A helical minibinder against RecX

The starting design is a 79-residue minibinder that rests mainly through its third and fourth helices on the regulatory protein RecX from Bacillaceae.

Target: MVKITRITTQKNNNERFSIFIDKGSGEEFGFGVDLDVLISFGLRKGVELDDDMLENIHFEDQVKKGMNYALNYLSYRMRSQKEVRDYLLKKEIPEGAFPSIFEKLERYGYVDDLEFAKAFVRTKINAGGKGPFVIGQELKQKGVNKAMTEKALEEYSYEKQVELAQSVAEKKANKLKKASSTELKQKVNQELRAKGFDRDIIQEVMDNIELEKGDDEEWEALVLQAQKAERRYSNLDRREFDHKMKQFLYRKGFPFPLINRYLEEFNDQ

Starting design: MRELIERLKEANYKDKAVQRALFRYNKRNGKYFSEEDLDEVMEALQQLVKKGADQRMIMKIYIAAFLPGNEEAEALLDD

In silico complex, binder last:
Amino acid sequence: MVKITRITTQKNNNERFSIFIDKGSGEEFGFGVDLDVLISFGLRKGVELDDDMLENIHFEDQVKKGMNYALNYLSYRMRSQKEVRDYLLKKEIPEGAFPSIFEKLERYGYVDDLEFAKAFVRTKINAGGKGPFVIGQELKQKGVNKAMTEKALEEYSYEKQVELAQSVAEKKANKLKKASSTELKQKVNQELRAKGFDRDIIQEVMDNIELEKGDDEEWEALVLQAQKAERRYSNLDRREFDHKMKQFLYRKGFPFPLINRYLEEFNDQ
Amino acid sequence: MRELIERLKEANYKDKAVQRALFRYNKRNGKYFSEEDLDEVMEALQQLVKKGADQRMIMKIYIAAFLPGNEEAEALLDD
Repeated sequence: MVKITRITTQKNNNERFSIFIDKGSGEEFGFGVDLDVLISFGLRKGVELDDDMLENIHFEDQVKKGMNYALNYLSYRMRSQKEVRDYLLKKEIPEGAFPSIFEKLERYGYVDDLEFAKAFVRTKINAGGKGPFVIGQELKQKGVNKAMTEKALEEYSYEKQVELAQSVAEKKANKLKKASSTELKQKVNQELRAKGFDRDIIQEVMDNIELEKGDDEEWEALVLQAQKAERRYSNLDRREFDHKMKQFLYRKGFPFPLINRYLEEFNDQ
Repeated sequence: MRELIERLKEANYKDKAVQRALFRYNKRNGKYFSEEDLDEVMEALQQLVKKGADQRMIMKIYIAAFLPGNEEAEALLDD
């Protein structure tokens, strides 16, 4: 049992108080507390505290401290429960306080993983460039469960997915103007899969986008690719050169009629 | 004195007359509060905390009732 002998305000924080105690040997510093804890426990001069009360006071002060950290962290933007938990761990709030902190945060509406997920999806739709699967994986990393992720992704309409996937496809196609028509289609399809768009969305985009080159453009792309490979194979005899060049251009997706035409024209020089 | 406690109990703590009364009692080093009065003030403060009342006013009431004669704390009552 200890007895409170004096309470003072703290110089650097008017909402915190210093509690002085006597264990039987005279007054000494005991501990600091926040105003809310001070009043909730009825602390004033003359109050006697046992070990259980001291533990409870310390615990509730840690809950208040954690609440203040969480509210400040949330003031900048909406956060998932996992983000707030990770922040409190970084601030060294004991995990024993977390049930009390999160109960209060949830009760007052400061943390709501479903609303967080909906806001996250809206932000990713507006930024563009990602399909539902990738957004869902990012929500999983934020600690949002599958059910809430599926609910939030309902806001990503089929029509919007097609629109954004088409934008991704067109941007990728513009980077591949020197590829064969076959390679262009393969690379665009691969990009849409990597960005997390579903098979149905990819199929609709690929059916509606014109990736087929005109004959002159396909020939120019072939000639450019062949000229690059000529330097690689320049020391081979004619038979080996033709074989290596044919194999290379075939792997690049060019049709045999164009490859053979190129090799015939090259050899007539 | 008793009027002040009744205003606190009824949650009518927002008026400036309550704050002036607290200032006057603190200037007199709190000698006019009995232990029974202090118990009732503490109960009133606990209800105000539960209701989410203004923290600065709760602080001023606590200081005036429980920390009389503390010059640093008294300075807070003037603001």

On binder helix 3, M42, L45, Q46 and V49 surround the target's I39, with Q46 hydrogen-bonding to its backbone, while E35 and D39 form salt bridges to target R44. From helix 4, Q55 hydrogen-bonds to target D36, I58 meets target L35, and Y62 lies against target F17 and L38. Farther along, binder L67 and L76 reach strand residues I7 and T9 of RecX.

All structures and binding effects here are computed, not measured, and may be mistaken. Each mutant is built on and compared with the template, the best design so far. Swaps always name binder residues.

1. I58V/E72K scores level with the template. The smaller valine on helix 4 keeps target L35 and adds I39, while position 72 on helix 5 only skims the target around T9 and K11 with either charge. The template stays.

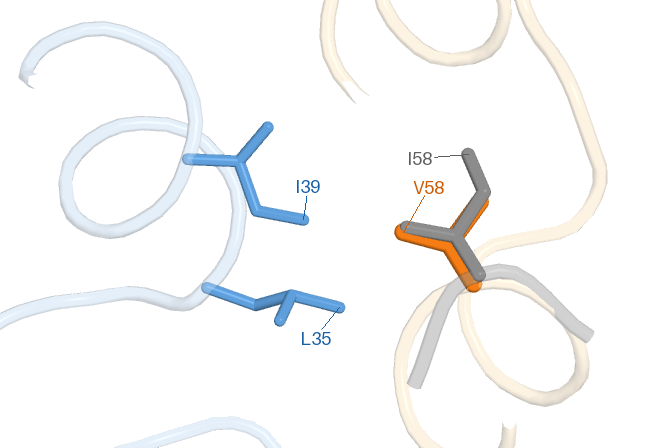
I58V beside target L35 and I39, with the old side chain gray, the new one orange and target residues blue. In every panel, a dashed line is a polar contact in that particular model; the text goes by what most predictions agree on, which may be fewer bonds.

2. M42H/Q55K/I58M underperforms in silico. H42 keeps the methionine's neighbors, but M58 trades target L35 for I39, and binder Y62 loses target F17. K55 gives up the hydrogen bond to target D36 for salt bridges to E15 and D34, which also brings it near the target's K64. That repulsion and the lost packing may outweigh the new ion pairs.

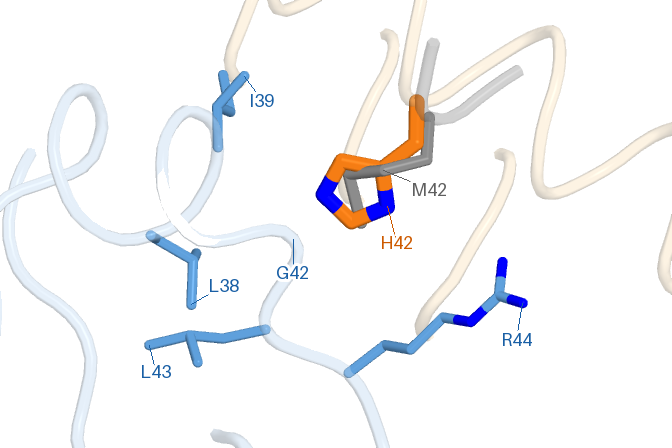
M42H among target L38, I39, G42, L43 and R44.

3. M42N/M59V is a far poorer predicted binder, with no dependable placement on the target. In the template, M42 spans target I39, G42 and R44, and M59 reaches N14. Both replacements are shorter and may leave gaps, though their effects cannot be separated.

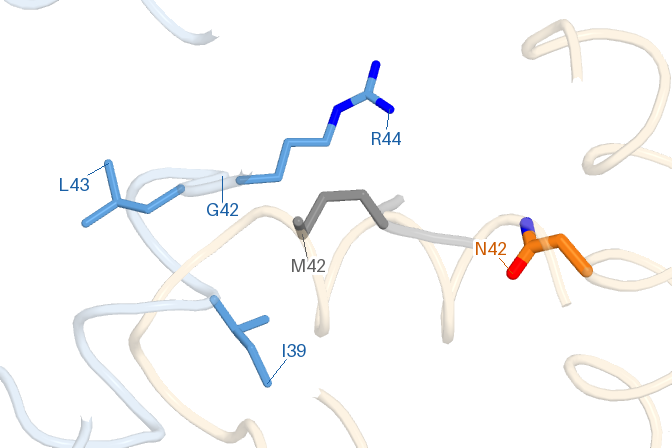
M42N drawn on the template's pose, near target I39, G42, L43 and R44.

4. With L45F/L67F/L76Q, the modelled interface deteriorates sharply and the docking becomes uncertain. The three leucines cover target I39, I7, and T9 with N14, respectively. Two bulky rings and a polar amide could each disturb that fit.

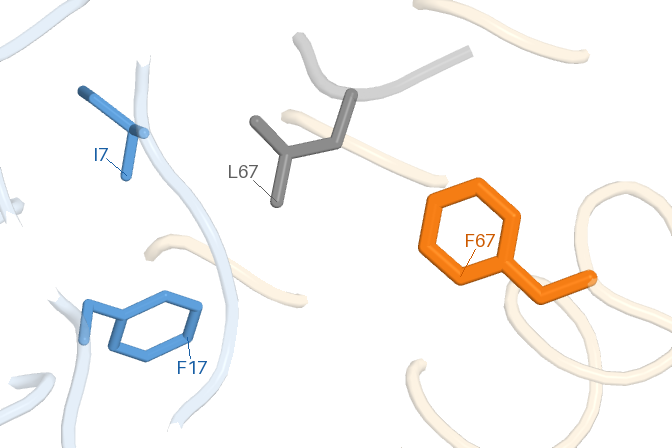
L67F on the template's pose, beside target I7 and F17.

5. L38Y/N70T leaves the prediction about where it was. The tyrosine on helix 3 leans on target R44, which the leucine only brushed, and binder E72 gains a hydrogen bond to target T9. Loop residue 70 loses its faint contact with target I7 and T8. The added contacts bring no net benefit, and the template stands.

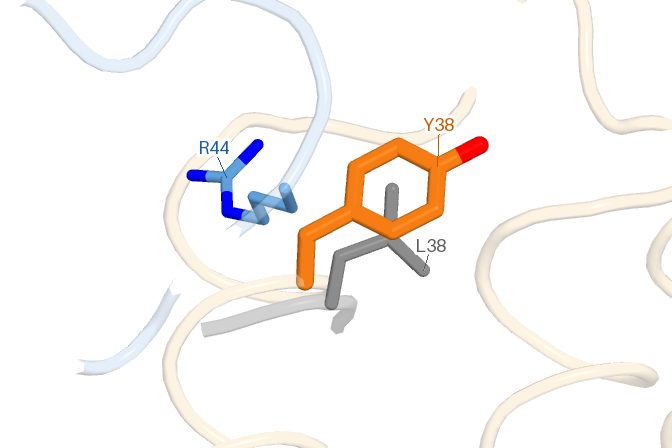
L38Y next to target R44.

6. V49A/I58F scores far below the template, and no reliable complex emerges. Alanine removes much of the side chain that sat against target D36 and I39, while phenylalanine adds bulk by L35. A cavity, crowding or both could be responsible.

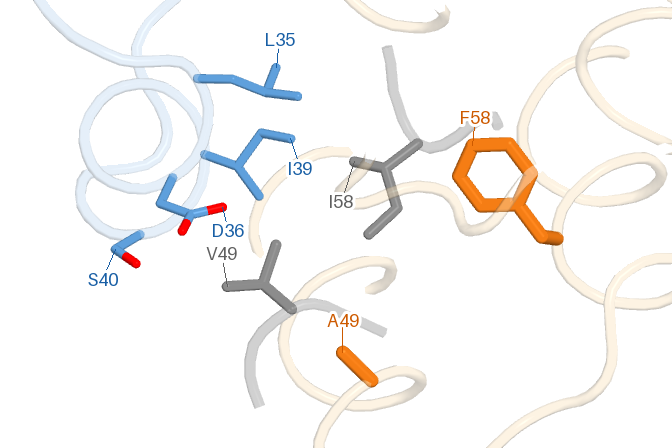
V49A/I58F on the template's pose, with target L35, D36, I39 and S40.

7. Q46D/E72M underperforms badly in silico, leaving the binding mode unresolved. Q46 hydrogen-bonds to the backbone of target I39, and a shorter, charged aspartate cannot donate to a carbonyl as an amide can. Since position 72 is peripheral and accepted lysine earlier, Q46D is the likelier cause, though it is not tested alone.

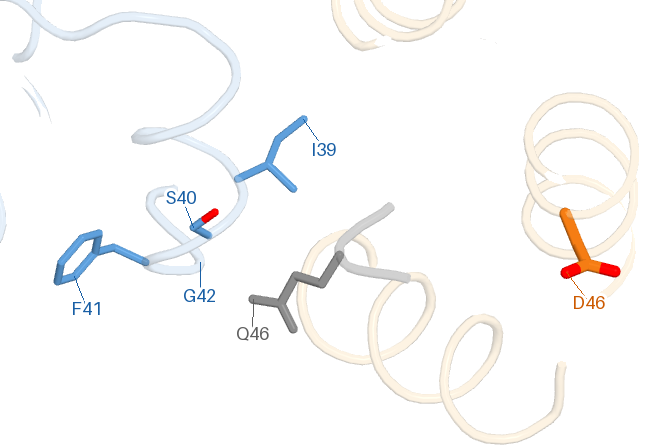
Q46D on the template's pose, facing target I39, S40, F41 and G42.

8. L38F/M42Y/V49L is a much poorer predicted binder and finds no convincing pose. Position 38 has already accepted an aromatic ring near target R44, so suspicion falls on the other two swaps. Both enlarge side chains that meet target I39, where room may be limited.

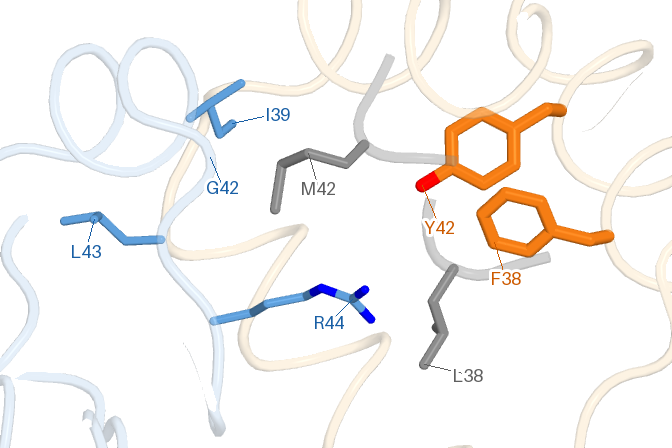
M42Y and L38F on the template's pose, near target I39, G42, L43 and R44.

9. R28E/I58K/M59R outperforms the template in silico. K58 exchanges nonpolar contact with target L35 for a salt bridge to D36, and R59 stays against target N14 while adding a hydrogen bond to its backbone. Binder Q55 shifts its hydrogen bond from target D36 to E15. Position 28, on helix 2, makes no lasting contact before or after. Long basic side chains plausibly suit this acidic patch, although no swap is isolated. All three carry forward in the new template.

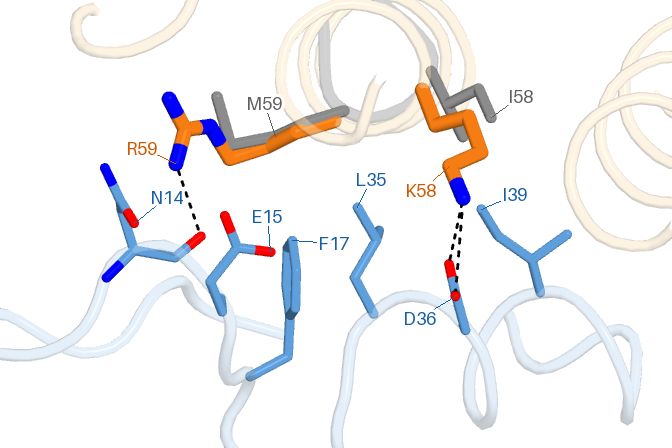
M59R and I58K with target N14, E15, F17, L35, D36 and I39.

10. N12G/L38W makes no appreciable difference to predicted binding. Loop position 12 stays off the interface, and tryptophan, for all its size, grazes target R44 just as leucine did. Neither swap is kept.

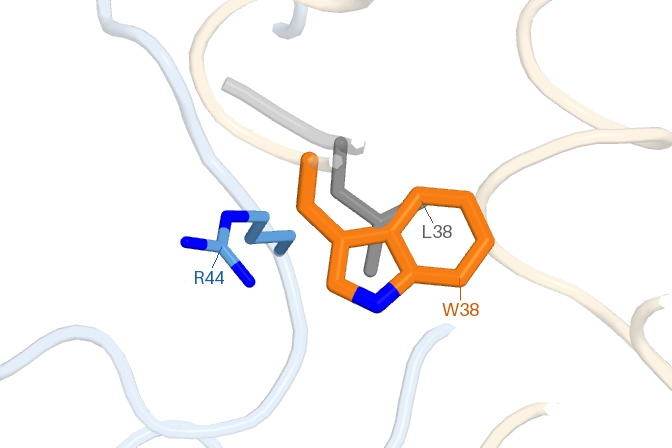
L38W beside target R44.

11. S34D/Q55S/M57I scores on a par with the template, which is retained. Serine preserves the hydrogen bond to target E15 while giving up the glutamine's packing against it, so a small polar residue seems sufficient at 55. Binder positions 34 and 57 do not engage the target.

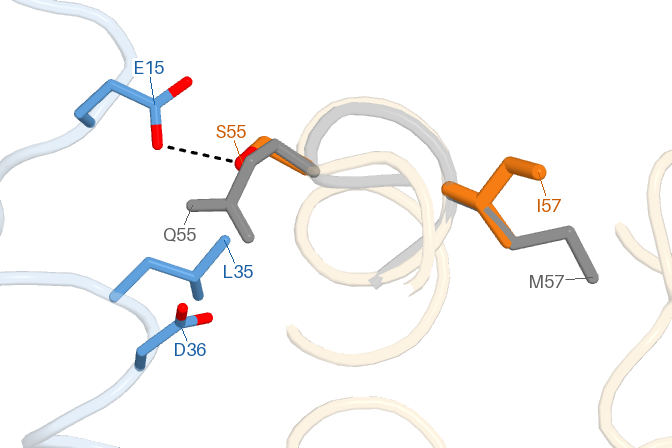
Q55S and M57I, with target E15, L35 and D36.

12. The modelled interface deteriorates greatly with V49N/L67Y. N49 remains against target D36 and I39 and even hydrogen-bonds to the D36 backbone, but Y67 loses the leucine's hold on target I7. Target I39 also loses binder M42 while gaining K58. The new hydrogen bond apparently cannot make up for the disturbed hydrophobic packing.

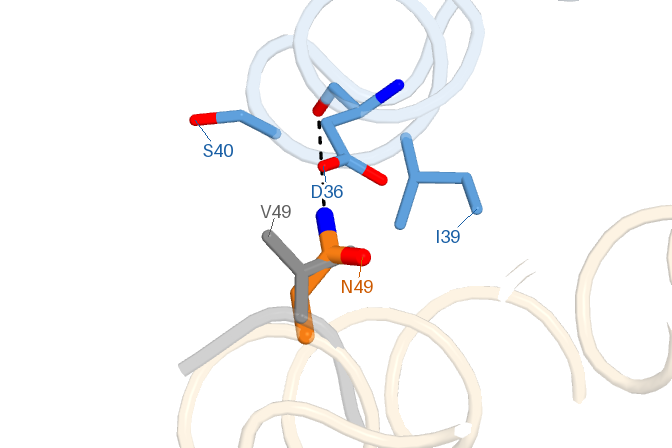
V49N against target D36, I39 and S40.

13. A11S/L38N is a better predicted binder. Asparagine settles against target R44, and binder L76 picks up contact with target N14, while position 11 on helix 1 remains away from the target. Tyrosine at 38 also reached R44 without a gain, so the contacts do not fully explain this result. Both swaps enter the template.

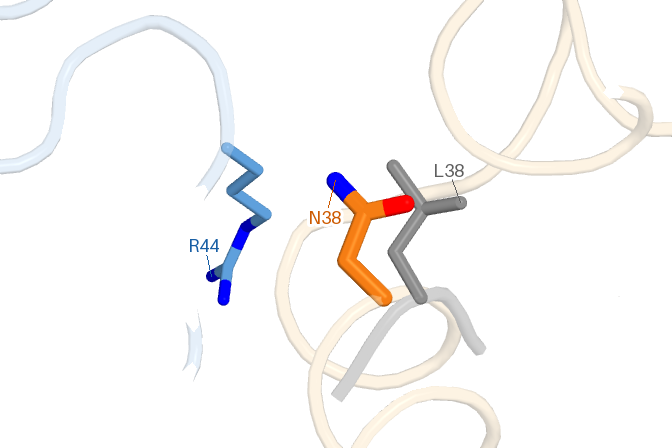
L38N alongside target R44.

14. Q46K/Q55K falls far below the template in silico, with no trustworthy docking. It replaces the amide that now hydrogen-bonds to the backbone of target I39 and S40, as well as the one bonded to target E15. Lysine may fit the backbone site poorly, and at 55 it previously came close to target K64.

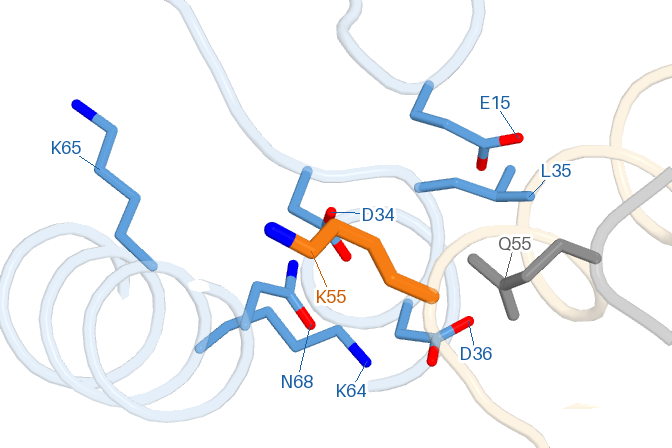
Q55K on the template's pose, amid target E15, D34, L35, D36, K64, K65 and N68.

15. N38R/D39L/N70H performs much like the template in silico. R38 disengages from target R44, L39 gives up the salt bridge to it, and H70 skims target I7 and T8 as asparagine did. These losses cost surprisingly little, perhaps because binder E35 is still available to pair with R44. The template is unchanged.

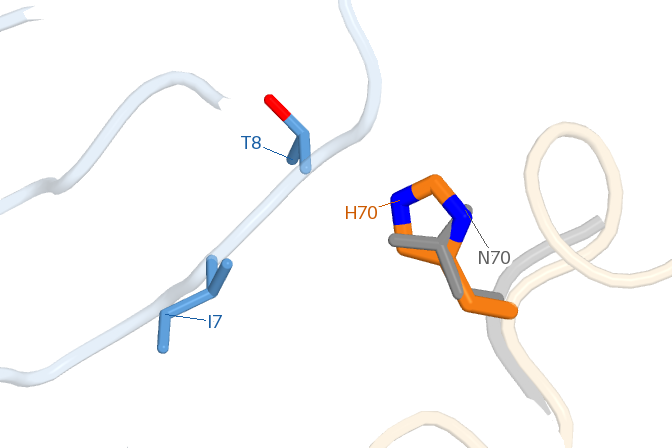
N70H near target I7 and T8.

16. D39E/L45Y/F66G scores far below the template and cannot be placed with confidence. Glutamate conserves a charge that just proved dispensable, which points toward the other swaps. Tyrosine may crowd target I39, while glycine removes the ring that lay against target R44 and could loosen helix 4.

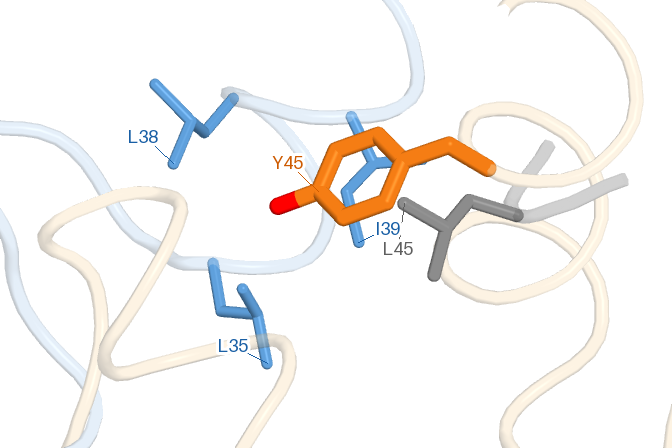
L45Y on the template's pose, by target L35, L38 and I39.

The best design is mutant 13, which carries A11S/R28E/L38N/I58K/M59R. It is a far better predicted binder than the start, with a confidently modelled interface.

Final design: MRELIERLKESNYKDKAVQRALFRYNKENGKYFSEEDNDEVMEALQQLVKKGADQRMKRKIYIAAFLPGNEEAEALLDD

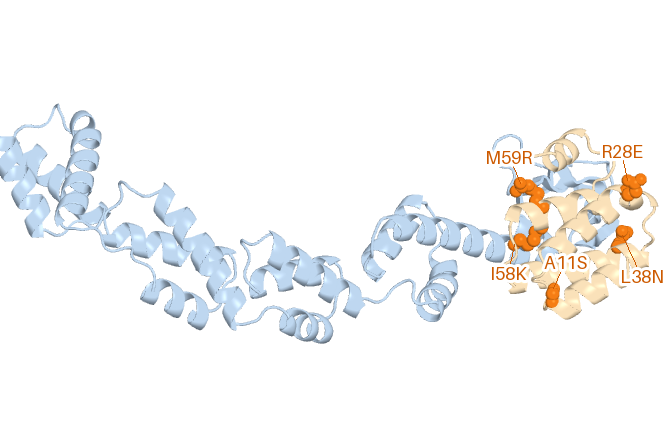
The final complex, with the target pale blue, the binder pale orange and side chains that differ from the start as orange spheres.

The predictions favor a snug, mostly aliphatic cradle for target I39, made of binder M42, L45 and V49, with the Q46 amide bonded to the adjacent target backbone. Binder Y62 bonds to the backbone of target L43, while I63, L67 and L76 cover the target's strands at F17, I7 and T9. Every mutant altering 42, 45, 46, 49 or 67 scores lower, though always with other swaps present, so changes in bulk or polarity there are best avoided.

Around that core, the models favor matched charges: binder K58 opposite target D36, R59 opposite target N14 and E15, and a neutral hydrogen-bonding residue at 55, where lysine appears only in poorer mutants. Target R44 is met by binder E35, N38, D39 and F66, of which 38 and 39 tolerate considerable variety. Extra aromatic bulk at 38 and the swaps tried at 70 and 72 bring no predicted gain.